# Substitutions in a nanobody designed against THEM4

The target is acyl-coenzyme A thioesterase THEM4 from Bacillota.

Target sequence: MSEHSLTRQAMEAALRALEQQVQEEQAGTINSWLCPHFESCDPEGRIYTCSFALRKEYANPGGTLHGGLVGVIFDTAMGHLSALYAGGMTPTVTMNISYLRPVPVDGPVLVRSRLDKPGQTINYISAEAFTASAPEKILATASGAYLALRNK

Starting nanobody, numbered sequentially along the chain: QVQLVESGGGLVQAGGSLRLSCAASGLTFSSNASGWFRQAPGKEREFVAAIYRSGSTDYADSVKGRFTISRDNSKNTQYLQMNSLKPEDTAVYYCAAFLVSTSGGPSLKIYWGQGTQVTVSS

Structure prediction before any mutation:
């Protein structure tokens, strides 16, 4: 098999293609409302950074992002990265989230995901959430395992 | 089996035009995103243009206004119209297809063609 390395530009184009298709096919669903927007990637590190445009409607009674929706943005970002490296479907097996600081809903939130261990069957991914204005103040972290159901 | 076959490359003088074609089998361009990349000797493969399922398009800054991506769904073929060609456009041009599905969760695979040479002489 050719193992021409995944270039940054190919990785970017592939992730943008998936994002666009979510917007088109899943309009009117949570996936469309919380669709990631590509920010950057590093194929050597297997890292994907995206942003989510949040709205007041996503807030808990305290005015910050509902904890369940923090899970949605992590699962989406990590799942898209996993799909790229799986080359196929990538159902979530498990995901663990640590909530460190409130996630504001008045601006974009960034999620940086890294494929920690690629596998024939399971991809292990970690992620962290932050804002562009304070990237050193991590709002939440996640780790998860994703099946790698490769397209034939 | 997915196959992508490029054609239309060749030698052209600066300022000239070429139209590349990529015919697909084993997937349909109308249901997936696709695009063009290029690779000059000694350089990494770089993005040129993409067309998404909706018909929306993206272009690299270096080709905006000069190149146009399109597709003909009845022929399962995508095209790259390259106008106002410059020596810097000399490269092997690769068709790419992004097999994308969102039913049942995200799914993504990248397929590449074999490439077609474009040479722009000054």
């Amino acid at each position: 098999m050719s193992e021409h390395s995944l270039t940054r530009q190919a990785m970017e184009a592939a992730l943008r293609a998936l994002e666009q298709q979510v917007q088109e096919e899943q309009a009117g669903t949570i996936n469309s409302w919380l669709c990631p927007h590509f920010e950057s990637c590093d194929p050597e590190g297997r890292i994907y950074t995206c942003s989510f445009a949040l709205r007041k409607e996503y807030a808990n009674p305290g005015g910050t992002l509902h904890g369940g929706l923090v899970g949605v943005i992590f699962d989406t970002a990590m799942g898209h990265l996993s799909a790229l490296y799986a080359g196929g479907m990538t159902p979530t097996v498990t995901m663990n989230i640590s909530y460190l600081r409130p996630v504001p809903v008045d601006g974009p939130v960034l999620v940086r995901s890294r494929l920690d261990k690629p596998g024939q069957t399971i991809n292990y991914i970690s992620a962290e959430a932050f804002t562009a204005s304070a990237p050193e103040k991590i709002l939440a972290t996640a780790s998860g395992a994703y099946l790698a159901l490769r397209n034939k | 089996q997915v196959q992508l076959v490029e054609s239309g490359g060749g030698l052209v003088q600066a300022g000239g035009s070429l139209r590349l074609s990529c015919a697909a089998s084993g997937l349909t361009f109308s249901s997936n995103a696709s695009g063009w990349f290029r690779q000059a000797p000694g350089k990494e493969r770089e993005f040129v243009a993409a067309i998404y399922r909706s018909g929306s398009t993206d272009y690299a800054d270096s080709v905006k206004g000069r190149f146009t991506i399109s597709r003909d769904n009845s022929k399962n073929t995508q095209y790259l119209q390259m106008n106002s060609l410059k020596p810097e456009d000399t490269a092997v041009y690769y068709c790419a297809a992004f097999l994308v599905s969102t039913s049942g969760g995200p799914s993504l695979k990248i397929y590449w063609g074999q490439g077609t040479q474009v040479t722009v002489s000054s």

All complexes described here are computed models, and the binding outcomes drawn from them are predictions rather than measurements.

## Val100→Trp

Val100, in the binder's CDR3, rests against the target's helical residues Leu18 and Gln21 and forms a backbone hydrogen bond to Gln21. Next to the baseline, the Val100→Trp variant is predicted to bind far worse. The indole reaches target Ala14, Ala17 and Ala83, but binder Arg53 and Thr102 lose packing farther along the helix. The bulky ring probably gains its contacts by displacing its neighbors.

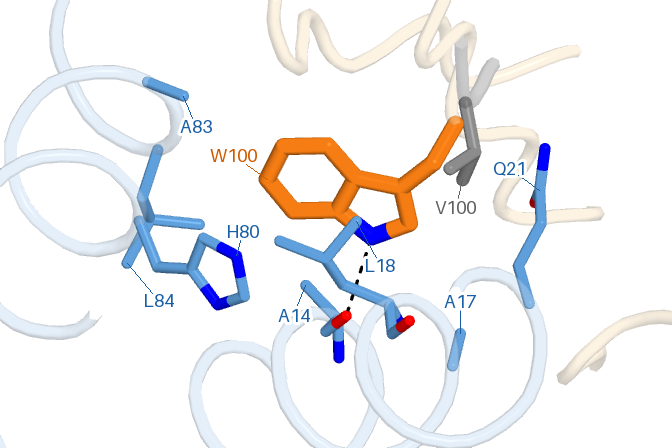
Val100→Trp, with the old side chain in gray, the new one in orange and target residues, including Ala14, Leu18 and Gln21, in blue. In every panel, a dashed line is a polar contact in that particular model; a bond that most other predictions lack is treated as absent in the text.

## Tyr52→Met + Pro106→Ser

Tyr52 in CDR2 lies on target Ala17 and Gln20, while Pro106 in CDR3 meets Leu18, His80 and Ala83. Together these substitutions are predicted to impair binding severely. Met52 keeps the tyrosine's partners, whereas Ser106 retains only Leu18. A small polar residue may suit this largely nonpolar patch poorly, although losing the aromatic ring at 52 could also be responsible.

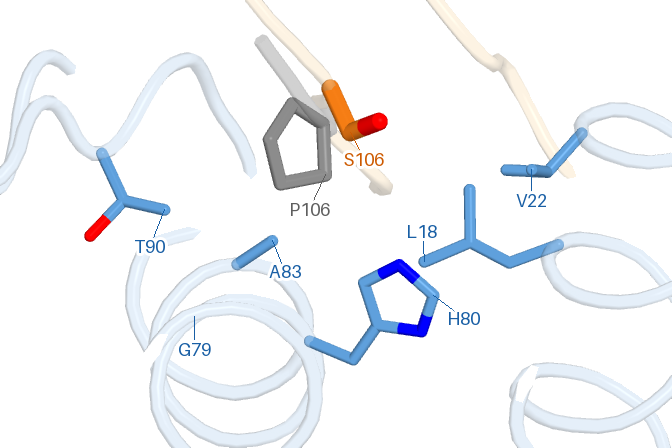
Pro106→Ser with target Leu18, His80 and Ala83.

## Ile110→Tyr

Ile110, late in CDR3, sits against target Ala14. For this binder, Ile110→Tyr is expected to hinder binding greatly. The tyrosine leaves Ala14 and only grazes target Glu3, Leu6 and Leu84, suggesting that the ring cannot occupy the space that fits a compact aliphatic group.

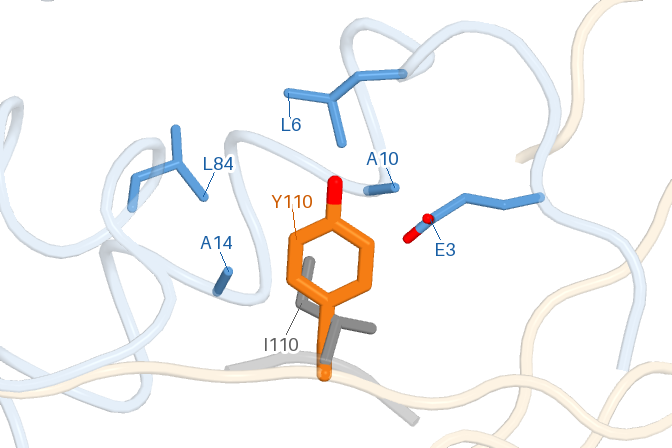
Ile110→Tyr with target Glu3, Leu6, Ala14 and Leu84.

## Leu99→Gln + Pro106→Ile

Leu99 in CDR3 only brushes target Asn151, and Pro106 contacts Leu18, His80 and Ala83. In silico, the variant's affinity is about on par with the baseline, which is retained. Gln99 has no stable partner, and Ile106 keeps only Leu18. Because Ser106 gives up the same contacts in a much poorer design, nonpolar character may matter more here than the particular contacts.

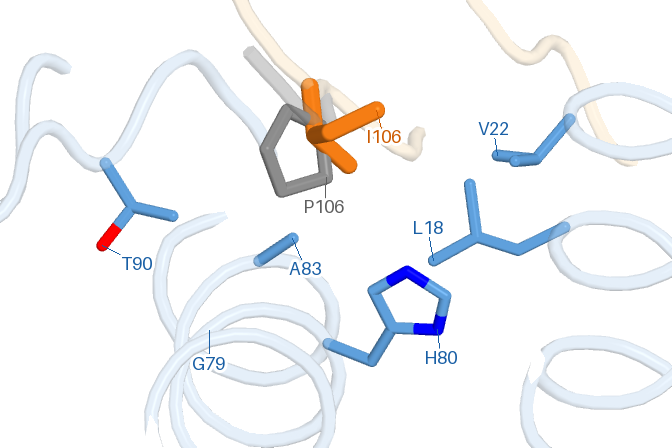
Pro106→Ile with target Leu18, His80 and Ala83.

## Ser31→Thr + Thr102→Asp

Ser31 in CDR1 makes marginal contact with target Gln21. Thr102 in CDR3 lies against Gln21, Val22 and Gln26 at the end of the helix and hydrogen-bonds to Glu25 and Gln26. The double variant is predicted to bind worse than the baseline. Thr31 remains peripheral, while Asp102 loses the threonine's contacts and places a negative charge near Glu25. Repulsion and lost packing are the likely causes.

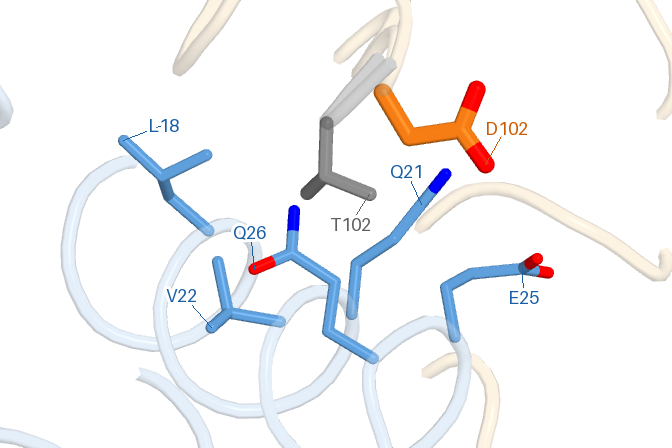
Thr102→Asp with target Val22, Glu25 and Gln26.

## Arg53→Pro

Arg53 in CDR2 leans on target Glu25 and forms a salt bridge with it. Arg53→Pro is expected to weaken binding by a large margin. Proline merely skims Gln20 and Glu24, and the backbone hydrogen bond from binder Val100 to Gln21 also disappears. Removing the charge partner of Glu25 is a plausible cause, perhaps compounded by proline's constraint on the loop.

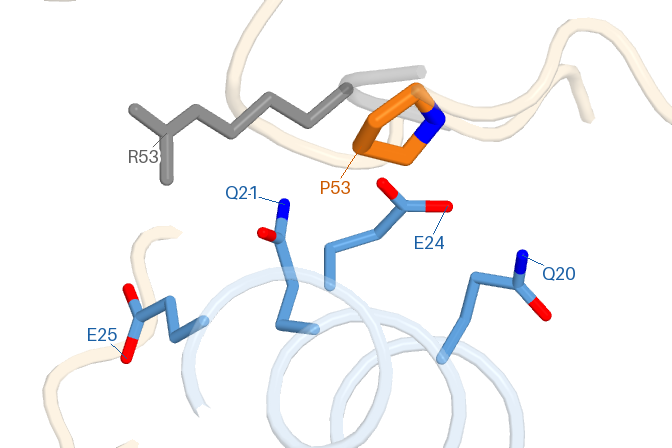
Arg53→Pro with target Gln20, Glu24 and Glu25.

## Arg53→His + Thr102→Lys

Both original residues engage target Glu25, Arg53 through its salt bridge and Thr102 through a hydrogen bond. For this binder, the pair is expected to hinder binding severely. His53 scarcely reaches Glu24 and Glu25, and Lys102 has only a glancing contact with Gln21. The lysine does not replace the salt bridge, so a positive charge apparently helps only when suitably placed.

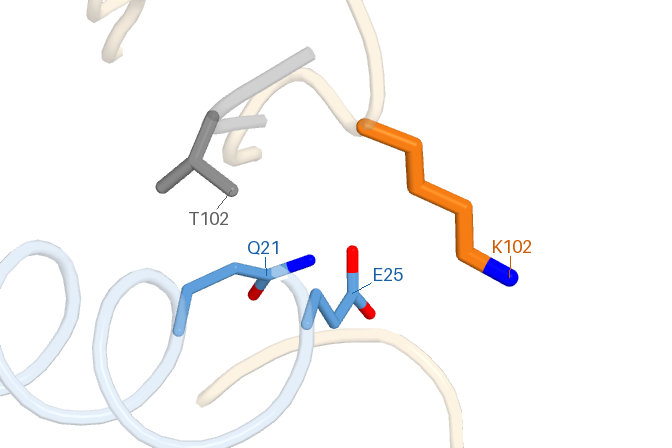
Thr102→Lys with target Gln21 and Glu25, the old binder superimposed on the new pose.

## Thr102→Gly

Thr102 supplies both hydrogen bonds and packing around target Gln21, Val22, Glu25 and Gln26. The computed affinity of the Thr102→Gly variant declines relative to the baseline. Glycine still hydrogen-bonds to Glu25 and Gln26 through its backbone but offers no side-chain packing. This suggests that covering the end of the helix matters beyond satisfying its polar groups.

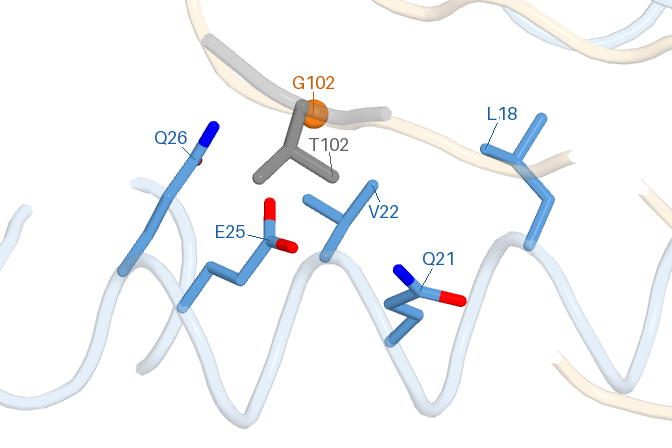
Thr102→Gly with target Gln21, Val22, Glu25 and Gln26.

## Ser31→Gln + Arg53→Gly

Ser31 lies at the fringe of target Gln21, and Arg53 pairs with Glu25. Compared with the baseline, this variant is modeled as a weaker binder. Gln31 stays marginal, Gly53 makes no lasting contact, and binder Val100 again loses its hydrogen bond to Gln21. The missing salt bridge is the likelier explanation, consistent with the proline and histidine designs.

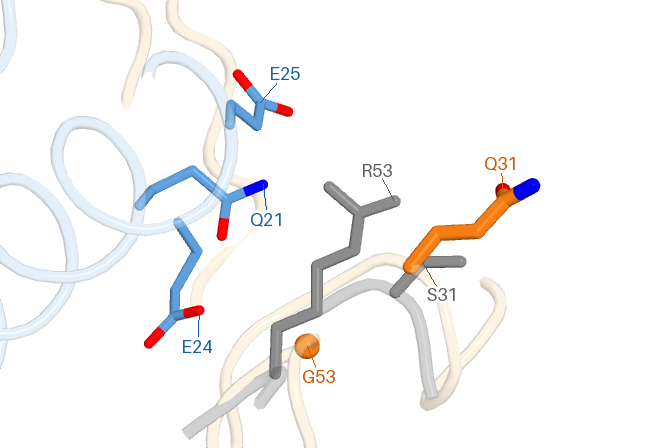
Ser31→Gln + Arg53→Gly with target Gln21, Glu24 and Glu25.

## Ser54→Asn + Phe98→Tyr

Ser54 in CDR2 hydrogen-bonds to target Glu24 through both side chain and backbone, and Phe98 in CDR3 covers Ala13 and Ala14. The combination is predicted to impair binding. Asn54 adds contact with Gln20 but keeps only the backbone bond, while Tyr98 extends to Ala17. The lost serine bond or a new hydroxyl beside nonpolar alanines could account for the decline.

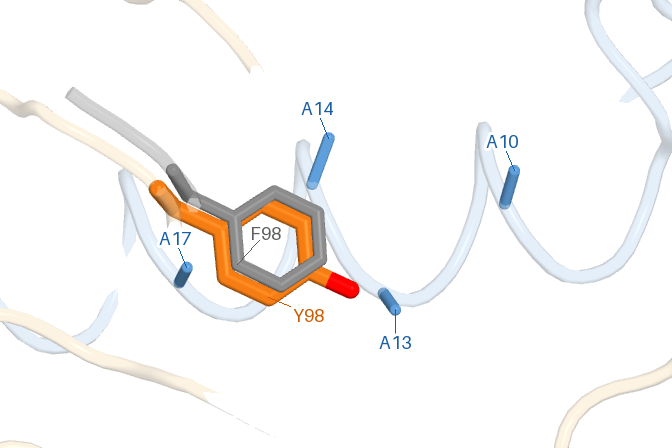
Phe98→Tyr with target Ala13, Ala14 and Ala17.

## Ser54→Ala + Phe98→Ile

Ser54 is bonded to target Glu24, and the Phe98 ring lies over Ala13 and Ala14. For this binder, the two substitutions are predicted to hinder binding greatly. Ala54 loses the hydrogen bonds, whereas Ile98 still touches both alanines. The contacts point toward position 54, but a contribution from the missing ring cannot be excluded.

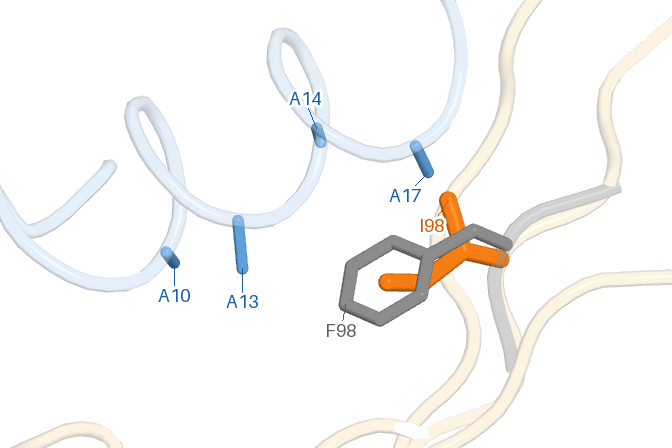
Phe98→Ile with target Ala13 and Ala14.

## Ser31→Gly + Val100→Lys

Ser31 hardly engages target Gln21, whereas Val100 is seated against Leu18 and Gln21. In silico, affinity falls far below that of the baseline. Neither new residue holds a stable contact, and the binder shifts to a pose with salt bridges to target Arg8 and Arg16. A charged side chain is probably incompatible with the hydrophobic site beside Leu18.

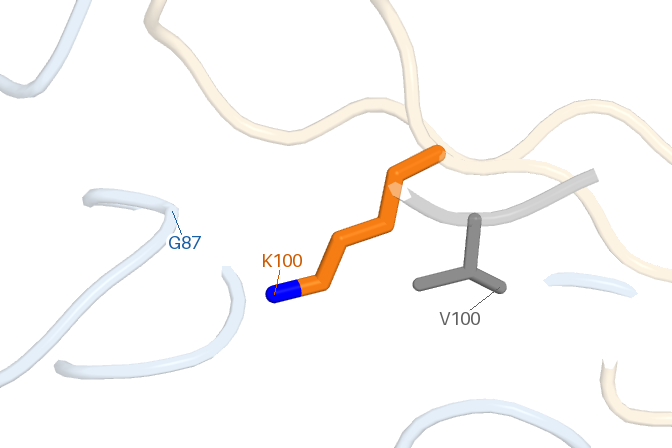
Val100→Lys with target Gly87, the old binder superimposed on the new pose.

## Ser56→Lys

Ser56 in CDR2 makes only light contact with target Gln20. Next to the baseline, the Ser56→Lys variant is predicted to bind better, and it becomes the new baseline. Lysine touches Gln20 just as lightly, so the contacts do not explain the gain. Longer-range attraction to the acidic Glu24 and Glu25 is possible, although no new salt bridge appears.

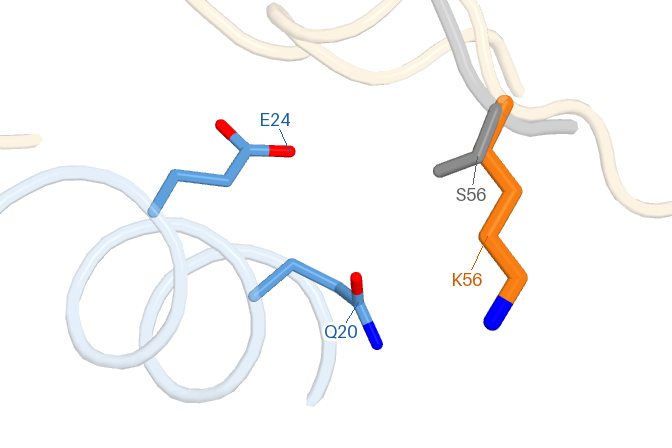
Ser56→Lys with target Gln20 and Glu24.

## Val100→Ile + Thr102→Leu

In the Lys56 baseline, Val100 contacts target Leu18 and Gln21, while Thr102 lies on Gln21, Val22 and Gln26 and hydrogen-bonds to Glu25 and Gln26. This pair is predicted to improve binding, and both substitutions are carried forward. Ile100 adds Ala17 while preserving the backbone bond to Gln21. Leu102 gives up the hydrogen bonds but packs against Gln21, Val22, Glu25 and Gln26. Modest aliphatic growth seems to cover the helix more fully without crowding it, though the individual contributions are unresolved.

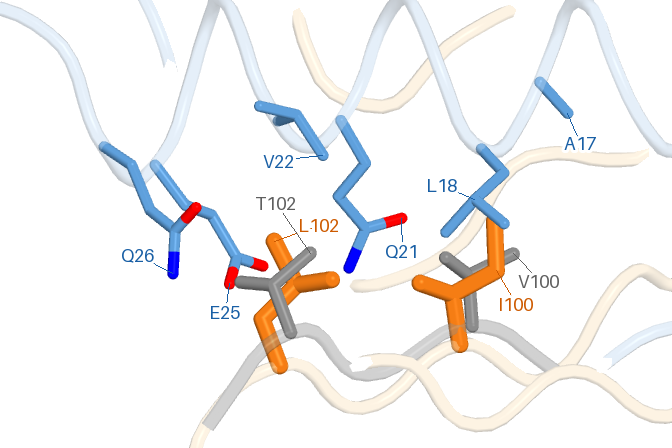
Val100→Ile + Thr102→Leu with target Ala17, Leu18, Gln21, Val22, Glu25 and Gln26.

## Pro106→Val

In the updated baseline, Pro106 touches target Leu18 and His80. For this binder, Pro106→Val is expected to be roughly binding-neutral, and proline is kept. Valine preserves both contacts and, having the amide hydrogen that proline lacks, can form a backbone hydrogen bond with target Thr90. That bond brings no evident benefit, perhaps because proline's rigidity is lost in exchange.

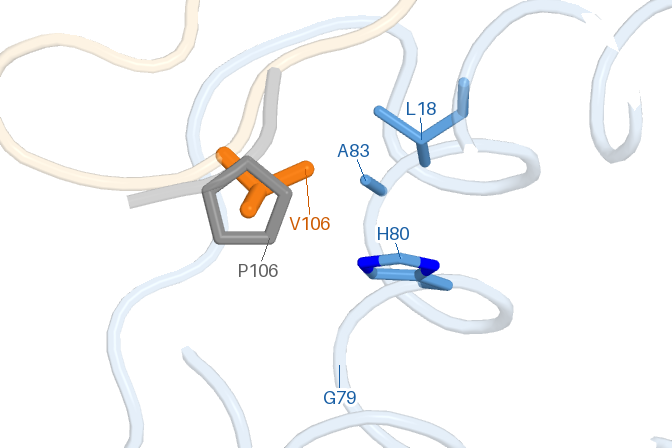
Pro106→Val with target Leu18 and His80.

## Ser31→Val + Phe98→Val

Ser31 grazes target Gln21, and Phe98 now spans Ala13, Ala14 and Ala17. The variant's computed affinity drops below the baseline. Val31 is still peripheral, Val98 reaches only Ala14, and binder Ser54 loses its side-chain bond to Glu24. Valine is probably too small to cover the flat surface these alanines present.

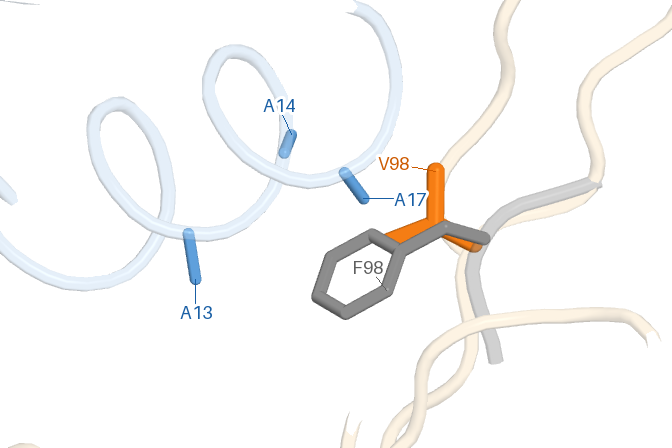
Phe98→Val with target Ala13, Ala14 and Ala17.

## Leu108→Phe

Leu108 in CDR3 nestles among target Ala14, Leu18, Ala83 and Leu84, where two helices meet, and shares a backbone hydrogen bond with Gly88. Relative to the baseline, Leu108→Phe is predicted to bind worse. Phenylalanine keeps these partners, but binder Pro106, Ser107 and Lys109 lose packing on Leu18, Gly88 and Gly87, respectively. The larger ring may lift the surrounding loop off the target.

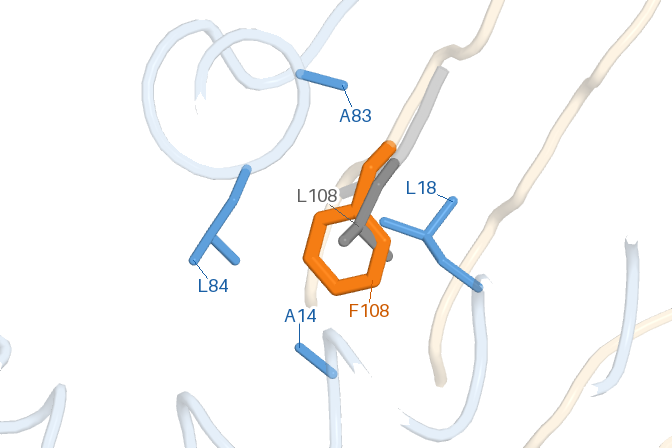
Leu108→Phe with target Ala14, Leu18, Ala83 and Leu84.

## Lys56→Ser + Ile110→Trp

Lys56 lightly contacts target Gln20, and Ile110 rests on Ala14. These substitutions are expected to impair binding severely. Ser56 hydrogen-bonds to Gln20 and Trp110 adds Ala10 and Leu84, but binder Arg45, Phe47 and Ser54 lose hydrogen bonds to Thr7, Gln9 and Glu24, respectively. The design reverses a favorable substitution and again puts a large ring at 110, so both changes may contribute.

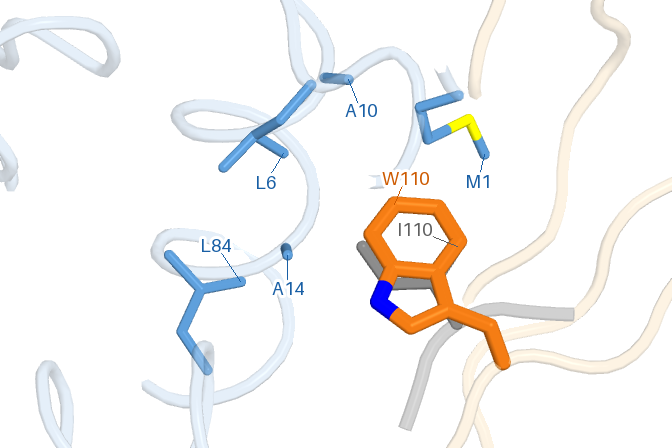
Ile110→Trp with target Ala10, Ala14 and Leu84.

## Final design

The best design carries Ser56→Lys + Val100→Ile + Thr102→Leu. Its interface is modeled with confidence, and it is predicted to bind far better than the starting nanobody.

Final sequence: QVQLVESGGGLVQAGGSLRLSCAASGLTFSSNASGWFRQAPGKEREFVAAIYRSGKTDYADSVKGRFTISRDNSKNTQYLQMNSLKPEDTAVYYCAAFLISLSGGPSLKIYWGQGTQVTVSS

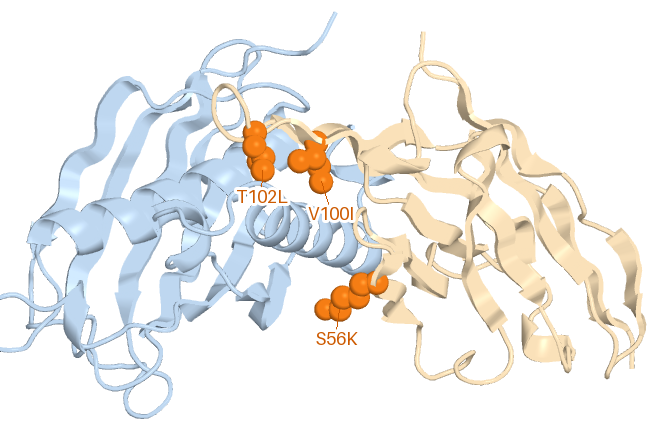
The final complex, with the target in pale blue, the binder in pale orange and side chains that differ from the start as orange spheres.

## What the predictions favor

The predictions favor a binder that follows the target helix from Gln9 to Glu25 and covers the adjoining patch at His80, Ala83 and Leu84. In CDR3, this calls for medium-sized aliphatic side chains: Ile100 on target Leu18, Leu102 on Val22, Leu108 between the helices and Ile110 on Ala14. Phenylalanine suits the alanine surface opposite position 98, and proline or valine serves at 106.

The acidic end of the helix favors Arg53 paired with target Glu25 and Ser54 bonded to Glu24, with lysine preferred over serine at 56. Framework residues Phe37, Arg45, Phe47 and Trp112 hold the other end, and Tyr52 covers Ala17 and Gln20.

The models disfavor aromatic rings at 100, 108 and 110 and the loss of Arg53 or of the side chain at 102. Designs with a charge at 100 or 102 also fare poorly, although each carries a second substitution. Added contacts appear to be of little value when they cost the neighboring residues their fit.